A nanobody aimed at the phosphatase-like domain of a beta-lactamase hydrolase-like protein from Gammaproteobacteria meets a surface assembled from several loops and short stretches of helix. Charged, polar and greasy groups lie close together there, and the chemical problem is to cover them without stripping water from a polar group that then finds no partner. Nothing here rests on a binding measurement; every structure and every effect is a prediction.

Target sequence: MSLSIPNLLFVEPNHYAGGYVSPEALEQVKAAGITHVIDMLPDNEHGGFDEAGLAGELGLFYAHLPILGGHDLSRDNAEALDRLLAEAGDSKVLVHCMSGNRVGALFALRAHWVQGLPAVEALQVGRRYGLTKLEPLVIQLIGL

Starting nanobody: EVQLVESGGGLVQAGGSLRLSCVASGISDNIDGMAWYRQPPGNERDWVATIAGSKIFYADSVKGRFTVSRDNAKNTLYLQMNSLEPEDTATYYCWDEDYMIWGQGTLVTVSS

Modelled complex:
């Protein structure tokens, strides 16, 4: 089943990382067997769409973890992401922002600060989750 | 260093059209993860439209009237605004998610 989500990546065994989720895409997310959505868009990036509301109607677990700027690429938010993923367990989880780049960045930070991977390995984790142009900022944050 | 420079704003009568440009300097990649926002006088900055991957997304208030396009050779994001209404009066900003930077803005004033 294809999902109409830009820059979508599948990271084994159960994570999806991508960009903007439209109402149509959220319906597809449910149909694809994804049960958890972690939304990294600040409130003003939804264009009037009530993503949380529709997710609730569809029976999806929804969490809002807004990443607006560099201050939000923080240890606290990496820990929050880790908690949300742990709560989902083996369930299929979609983590999304606008283009996917913020998702990749936070996964790199989680890998280094929370999971304890060496910085070079953590950067590669971020790349698998969509890290591209935010990579220089991540490099700065993890001390490479 | 990465910079975003908007242009094309001005005074236009209701029903008219304007085309805004956002030139991104210091970026070597294709235009992706970029957006237009607007800030009406005395209000907060609101999302207008985004280009991400091969898709373009619009806020409900501008669907059908505004069109985003890109020219990767010129590192330029465009916003074509048609059927302008006085409620479209705002400073329009270009935003790049990947570098988390804003342009300086360009003022659009729509008179009745």

Residues are numbered sequentially along each chain, without an antibody numbering scheme. Every swap is in the binder and is made on the reference, the best design so far. At first that is the starting nanobody, which has no reliable modelled placement on the target.

Round 1 is F57Y, in CDR2, and predicted affinity stands level with that of the reference. The swap adds a hydroxyl to an aromatic ring. Neither version settles into a trustworthy pose, so there are no contacts to compare.

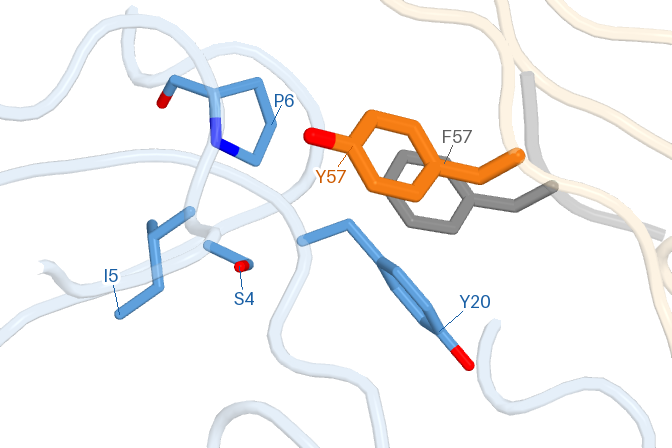
F57Y near target Ser4, Ile5, Pro6 and Tyr20, with the old side chain in gray, the new one in orange and target residues in blue. Throughout, dashed lines are the polar contacts of just the one model drawn; some don't hold up in repeat predictions, and the text doesn't count them.

In round 2, the binder with D32Q in CDR1 is predicted to match the reference. The longer, neutral Gln32 grazes target Asn7, Ser99 and Lys133, apparently too lightly to matter. The swap is not kept.

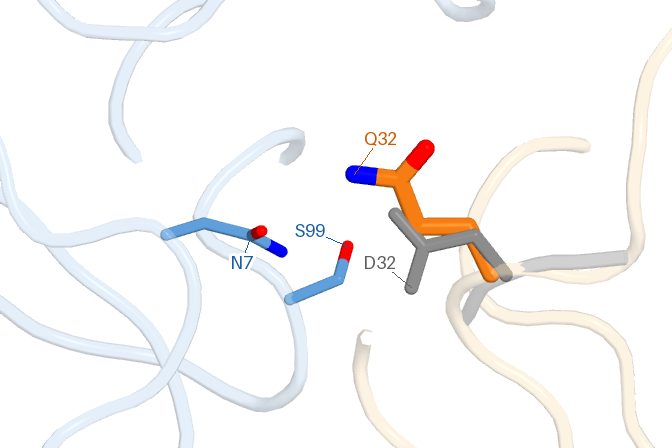
D32Q beside target Asn7 and Ser99.

Round 3 combines G33K, G53S and D98Y, one in each CDR, and lowers predicted affinity. Two glycines gain side chains and an acid becomes aromatic. The binder still has no dependable placement, and the loss cannot be assigned to any one swap.

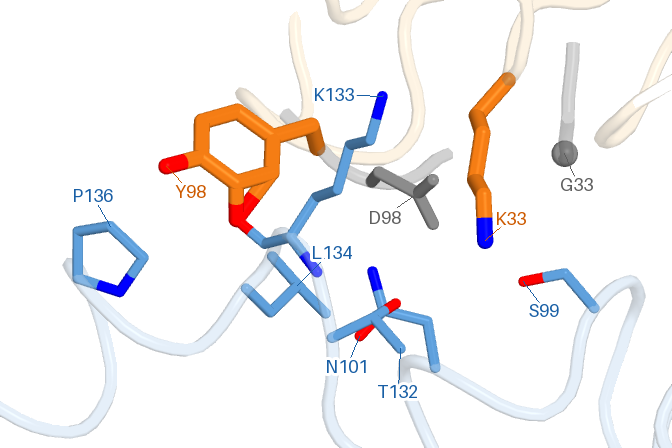
D98Y and G33K with target Ser99, Asn101, Thr132, Lys133 and Leu134.

Round 4 tries D29Y in CDR1, and the modelled interaction is essentially unaffected. Tyr29 makes no lasting contact with the target, so its ring seems to have nothing to bury itself against. The starting design remains the reference.

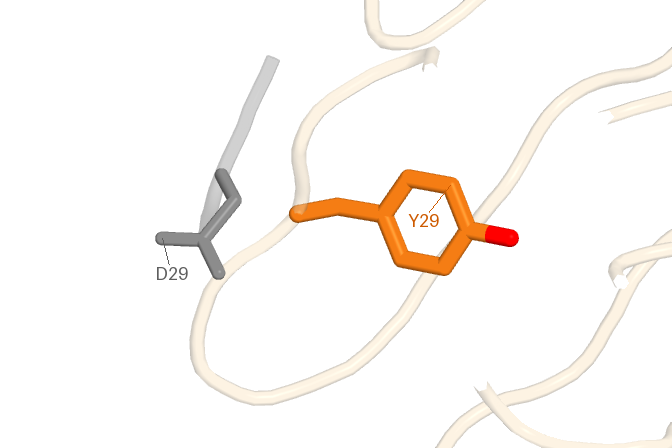
D29Y, with the old binder laid onto the new pose and no target residue near enough to draw.

After round 5, which brings G53N and K55N in CDR2 and E97Y in CDR3, computed affinity stands below that of the reference. The set removes a positive charge, a negative charge and a glycine. With the pose still uncertain, contacts cannot explain the drop.

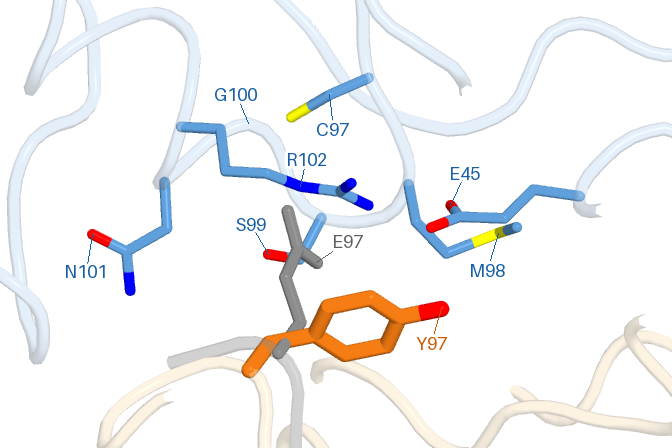
E97Y near target Glu45, Met98, Ser99, Asn101 and Arg102.

In round 6, the binder with A52V in CDR2 is predicted to outbind the reference by a wide margin. A well-defined pose appears, with Val52 resting against target Met98 and Ser99. The two added methyl groups probably fill a space that alanine leaves open, giving the binder a nonpolar seat. This variant becomes the reference.

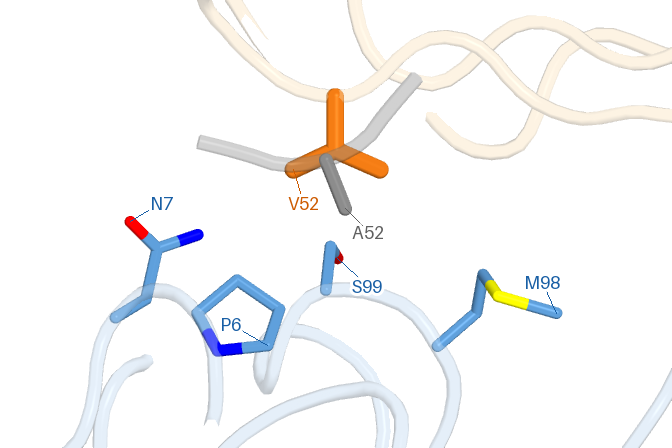
A52V among target Pro6, Asn7, Met98 and Ser99.

Round 7 repeats F57Y on the new background and keeps predicted affinity at baseline. Both rings lie against target Pro6 and Tyr20. The ring appears to supply the contact while the hydroxyl adds little, and Phe57 stays.

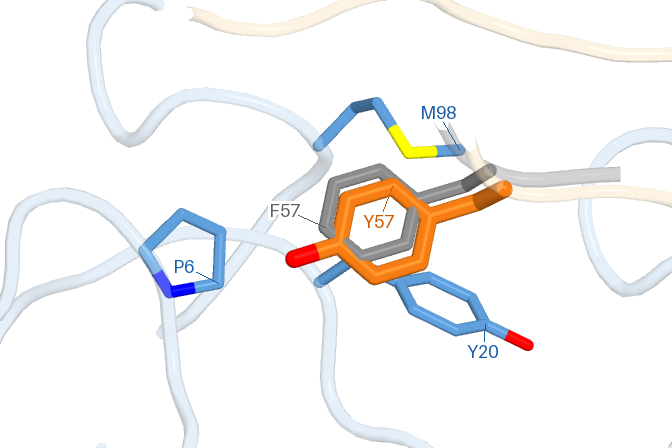
F57Y with target Pro6, Tyr20 and Met98.

Round 8 is E97T, in CDR3, and the modelled interaction suffers. Glu97 hydrogen bonds to target Ser99, whereas the shorter Thr97 leans on target Met98. Binder Asp98 picks up contacts with target Ser99 and Asn101, and binder Tyr37 with target Asn44. However, framework Trp47 loses its backbone hydrogen bond to target Asn44 and its packing on target Met98, and binder Ala59 leaves target Gly47. The cost may lie in this wider rearrangement as much as at position 97. Glu97 is retained.

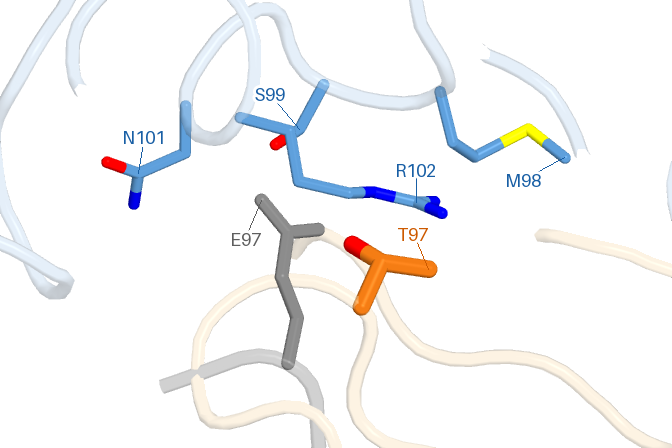
E97T with target Met98, Ser99, Asn101 and Arg102.

After round 9, with D29E and N30G in CDR1 and V52A in CDR2, predicted affinity stands far below that of the reference. The defined pose disappears. Asp29 has no stable contact to lose and Asn30 only brushes target Lys133, while Val52 sits against target Met98 and Ser99. Undoing round 6 is the likeliest cause, though the CDR1 swaps may contribute.

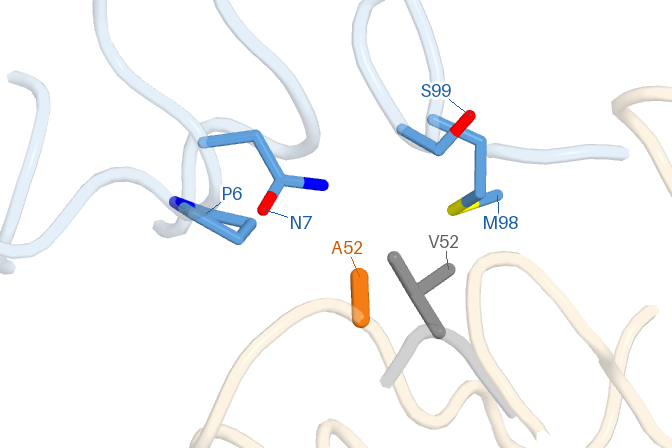
V52A among target Pro6, Asn7, Met98 and Ser99.

In round 10, the binder with V52N alone is predicted to underperform the reference badly. The packing on target Met98 and Ser99 is lost along with any reliable pose. Asparagine is close to valine in size, but its amide is costly to bury without hydrogen-bond partners. Taken with alanine, this suggests that the position needs both bulk and nonpolar character.

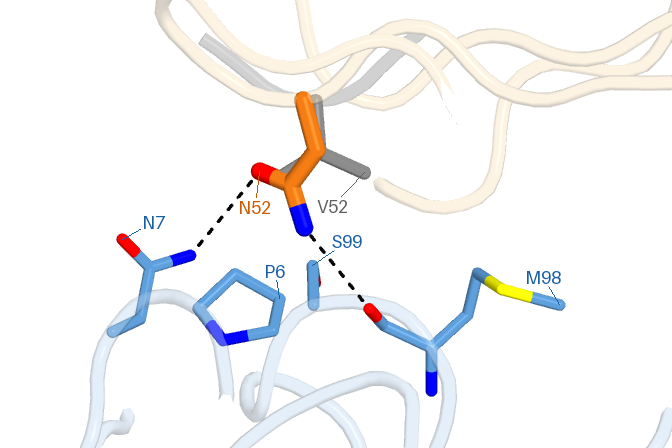
V52N among target Pro6, Asn7, Met98 and Ser99.

Round 11 tries K55Y in CDR2 and raises predicted affinity. Lys55 holds no consistent contact, whereas Tyr55 lies along target Ser4, Ile5 and Pro6, near the start of that chain. The gain could come from the new packing or from removing a flexible, charged side chain, and this swap cannot separate the two. The variant becomes the reference.

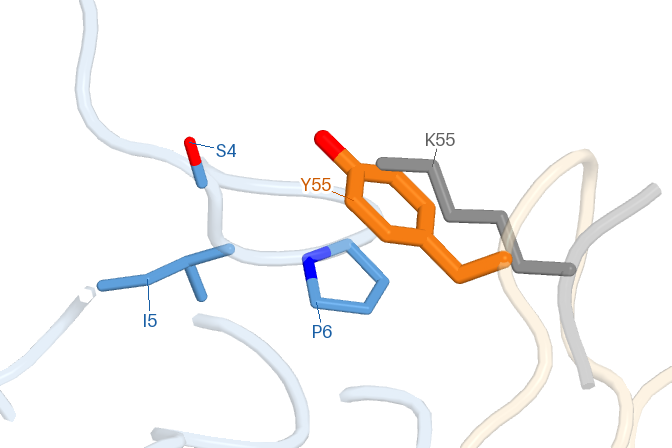
K55Y alongside target Ser4, Ile5 and Pro6.

Round 12 changes CDR3 with E97P, Y99F and M100S, and the modelled interaction benefits. Glu97 has hydrogen bonds to the side chain and backbone of target Ser99 and a salt bridge to target Arg102; Pro97 trades these for packing on target Glu45 and Met98. Phe99 keeps the tyrosine's contact with target Lys133 and adds Leu134. Met100 covers target Gly69, Arg102 and Leu134, while the small Ser100 touches Leu68 instead.

The pose also shifts. In CDR1, Ile27 reaches target Lys133, Asp29 reaches target Thr132, and Asp32 hydrogen bonds to target Asn7. Framework Arg45 and Trp47 lose backbone hydrogen bonds to target Asn44, and Trp47 leaves target Tyr20. Proline may stiffen the loop in a shape that suits this seating, but no single swap can take the credit. All three are carried into the new reference.

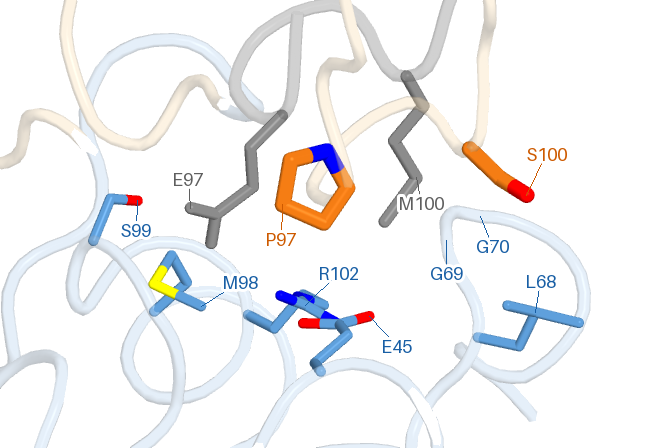
E97P and M100S with target Glu45, Leu68, Gly69, Met98, Ser99 and Arg102.

After round 13, D96H in CDR3, computed affinity stands below that of the reference. Asp96 forms a salt bridge with target Lys133. His96 still touches the lysine but, being mostly neutral, cannot replace the charge pairing, which probably explains the loss. Binder Asp29 also slips off target Thr132. Asp96 stays.

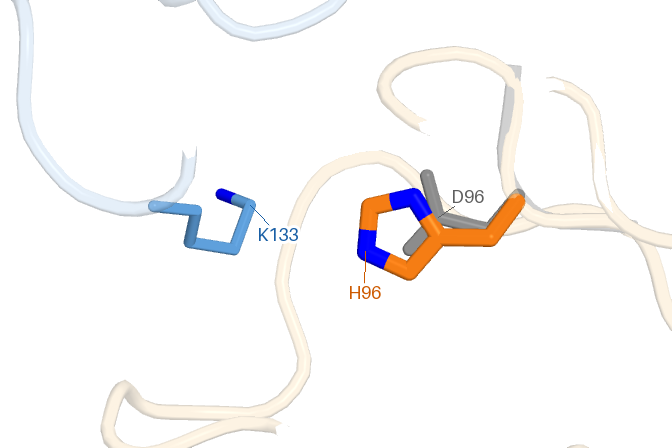
D96H beside target Lys133.

In round 14, the binder with G53L in CDR2 and P97R and D98M in CDR3 is predicted to fall far short of the reference. No dependable pose survives. In the reference, Asp98 hydrogen bonds to target Ser99, forms salt bridges with Arg102 and Lys133, and packs against Lys133 and Leu134. Methionine cannot pair with those charges, Arg97 brings a positive charge toward them in place of the proline's packing, and Leu53 adds bulk near target Pro6 and Asn7. Any of these could be responsible.

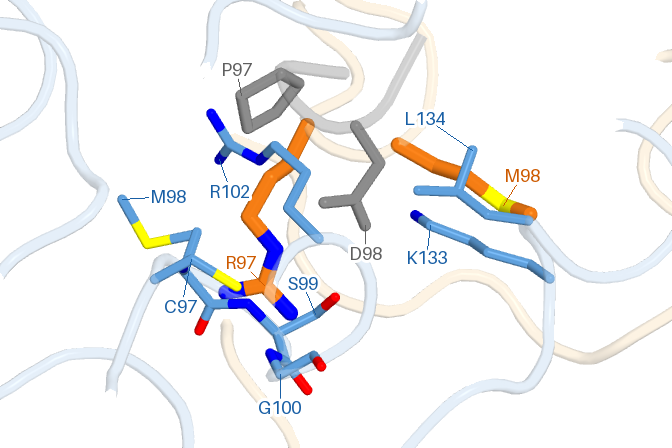
D98M and P97R, laid onto the earlier design's pose, with target Met98, Ser99, Arg102, Lys133 and Leu134.

Round 15 tests G53P alone and sharply lowers predicted affinity. Glycine and proline both just skim target Pro6 and Asn7, so contacts do not account for the result. CDR2 may need a backbone conformation beside Val52 that glycine allows and proline forbids. The earlier sets with serine, asparagine or leucine here also lose ground, although none isolates the position. Gly53 stays.

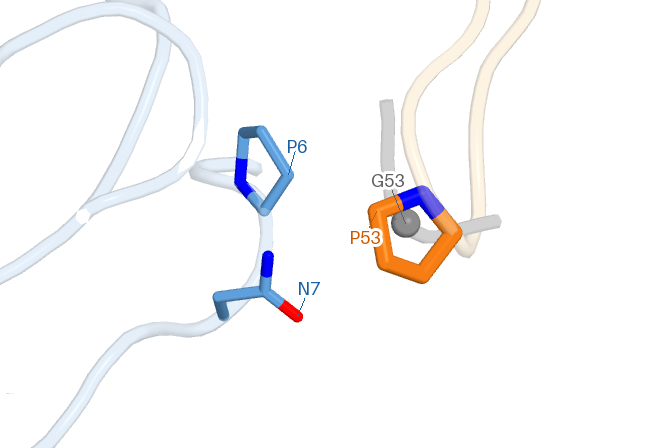
G53P near target Pro6 and Asn7.

Round 16 is F99T, in CDR3, and the modelled interaction suffers. Phe99 covers target Lys133 and Leu134, while Thr99 scarcely reaches the leucine. Binder Ile27 and Asp29 lose their packing on target Lys133, and Asp29 also leaves Thr132. The large ring probably both buries nonpolar surface and helps hold CDR1 against the target, so it is retained.

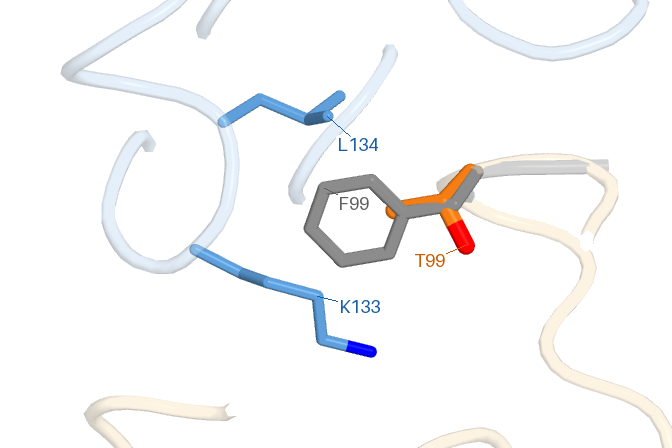
F99T with target Lys133 and Leu134.

After round 17, Y55S in CDR2, predicted affinity stands level with that of the reference. Tyr55 packs against target Ser4 and Pro6, Ser55 only grazes Pro6, and binder Asp29 loses contact with target Thr132. The ring seems dispensable in this pose, so the gain in round 11 may owe more to removing lysine, although the background has since changed. Tyr55 stays.

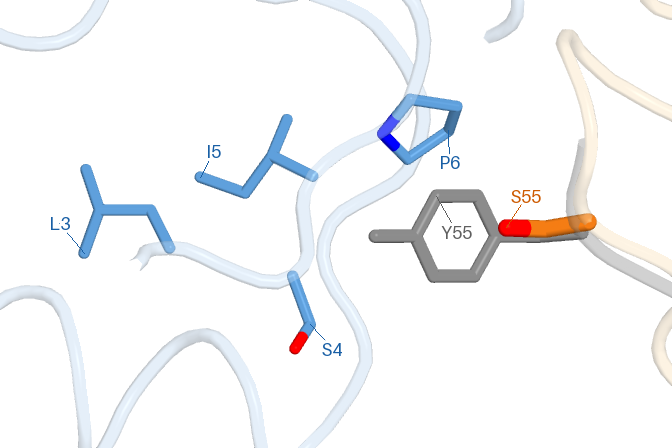
Y55S alongside target Leu3, Ser4, Ile5 and Pro6.

The best design overall is the one from round 12, carrying A52V, K55Y, E97P, Y99F and M100S. It is predicted to bind far better than the start, with a confidently modelled interface.

Final nanobody: EVQLVESGGGLVQAGGSLRLSCVASGISDNIDGMAWYRQPPGNERDWVATIVGSYIFYADSVKGRFTVSRDNAKNTLYLQMNSLEPEDTATYYCWDPDFSIWGQGTLVTVSS

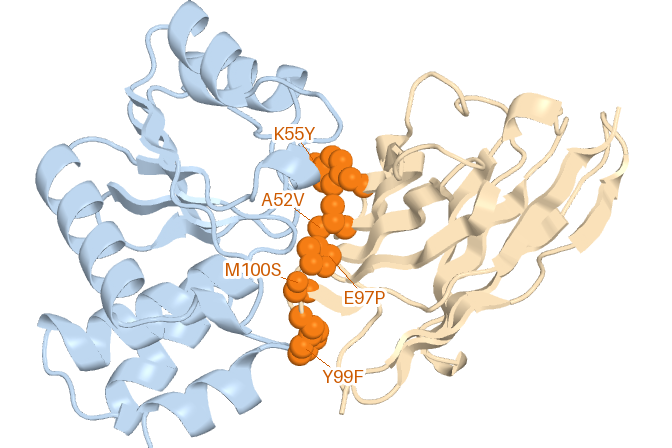
The final complex, with the target in pale blue, the binder in pale orange and side chains that differ from the start as orange spheres.

For this target, the predictions favor a compact, branched, nonpolar side chain at binder position 52, where valine ends up against target Pro6 and Ser99, followed by glycine at 53. They favor acids facing the target's basic residues: binder Asp96 pairs with Lys133, and binder Asp98 with both Arg102 and Lys133, though Asp98 is never tested alone. Position 99 does best with an aromatic ring over target Lys133 and Leu134, and Pro97 and Ser100 are supported only as a set with Phe99. There is more freedom at 57, where either phenylalanine or tyrosine serves against target Tyr20, and at 55, where neutral tyrosine and serine are about equal. The predictions argue against alanine or asparagine at 52, proline at 53, lysine at 55, threonine at 97 or 99, and giving up the negative charge at 96.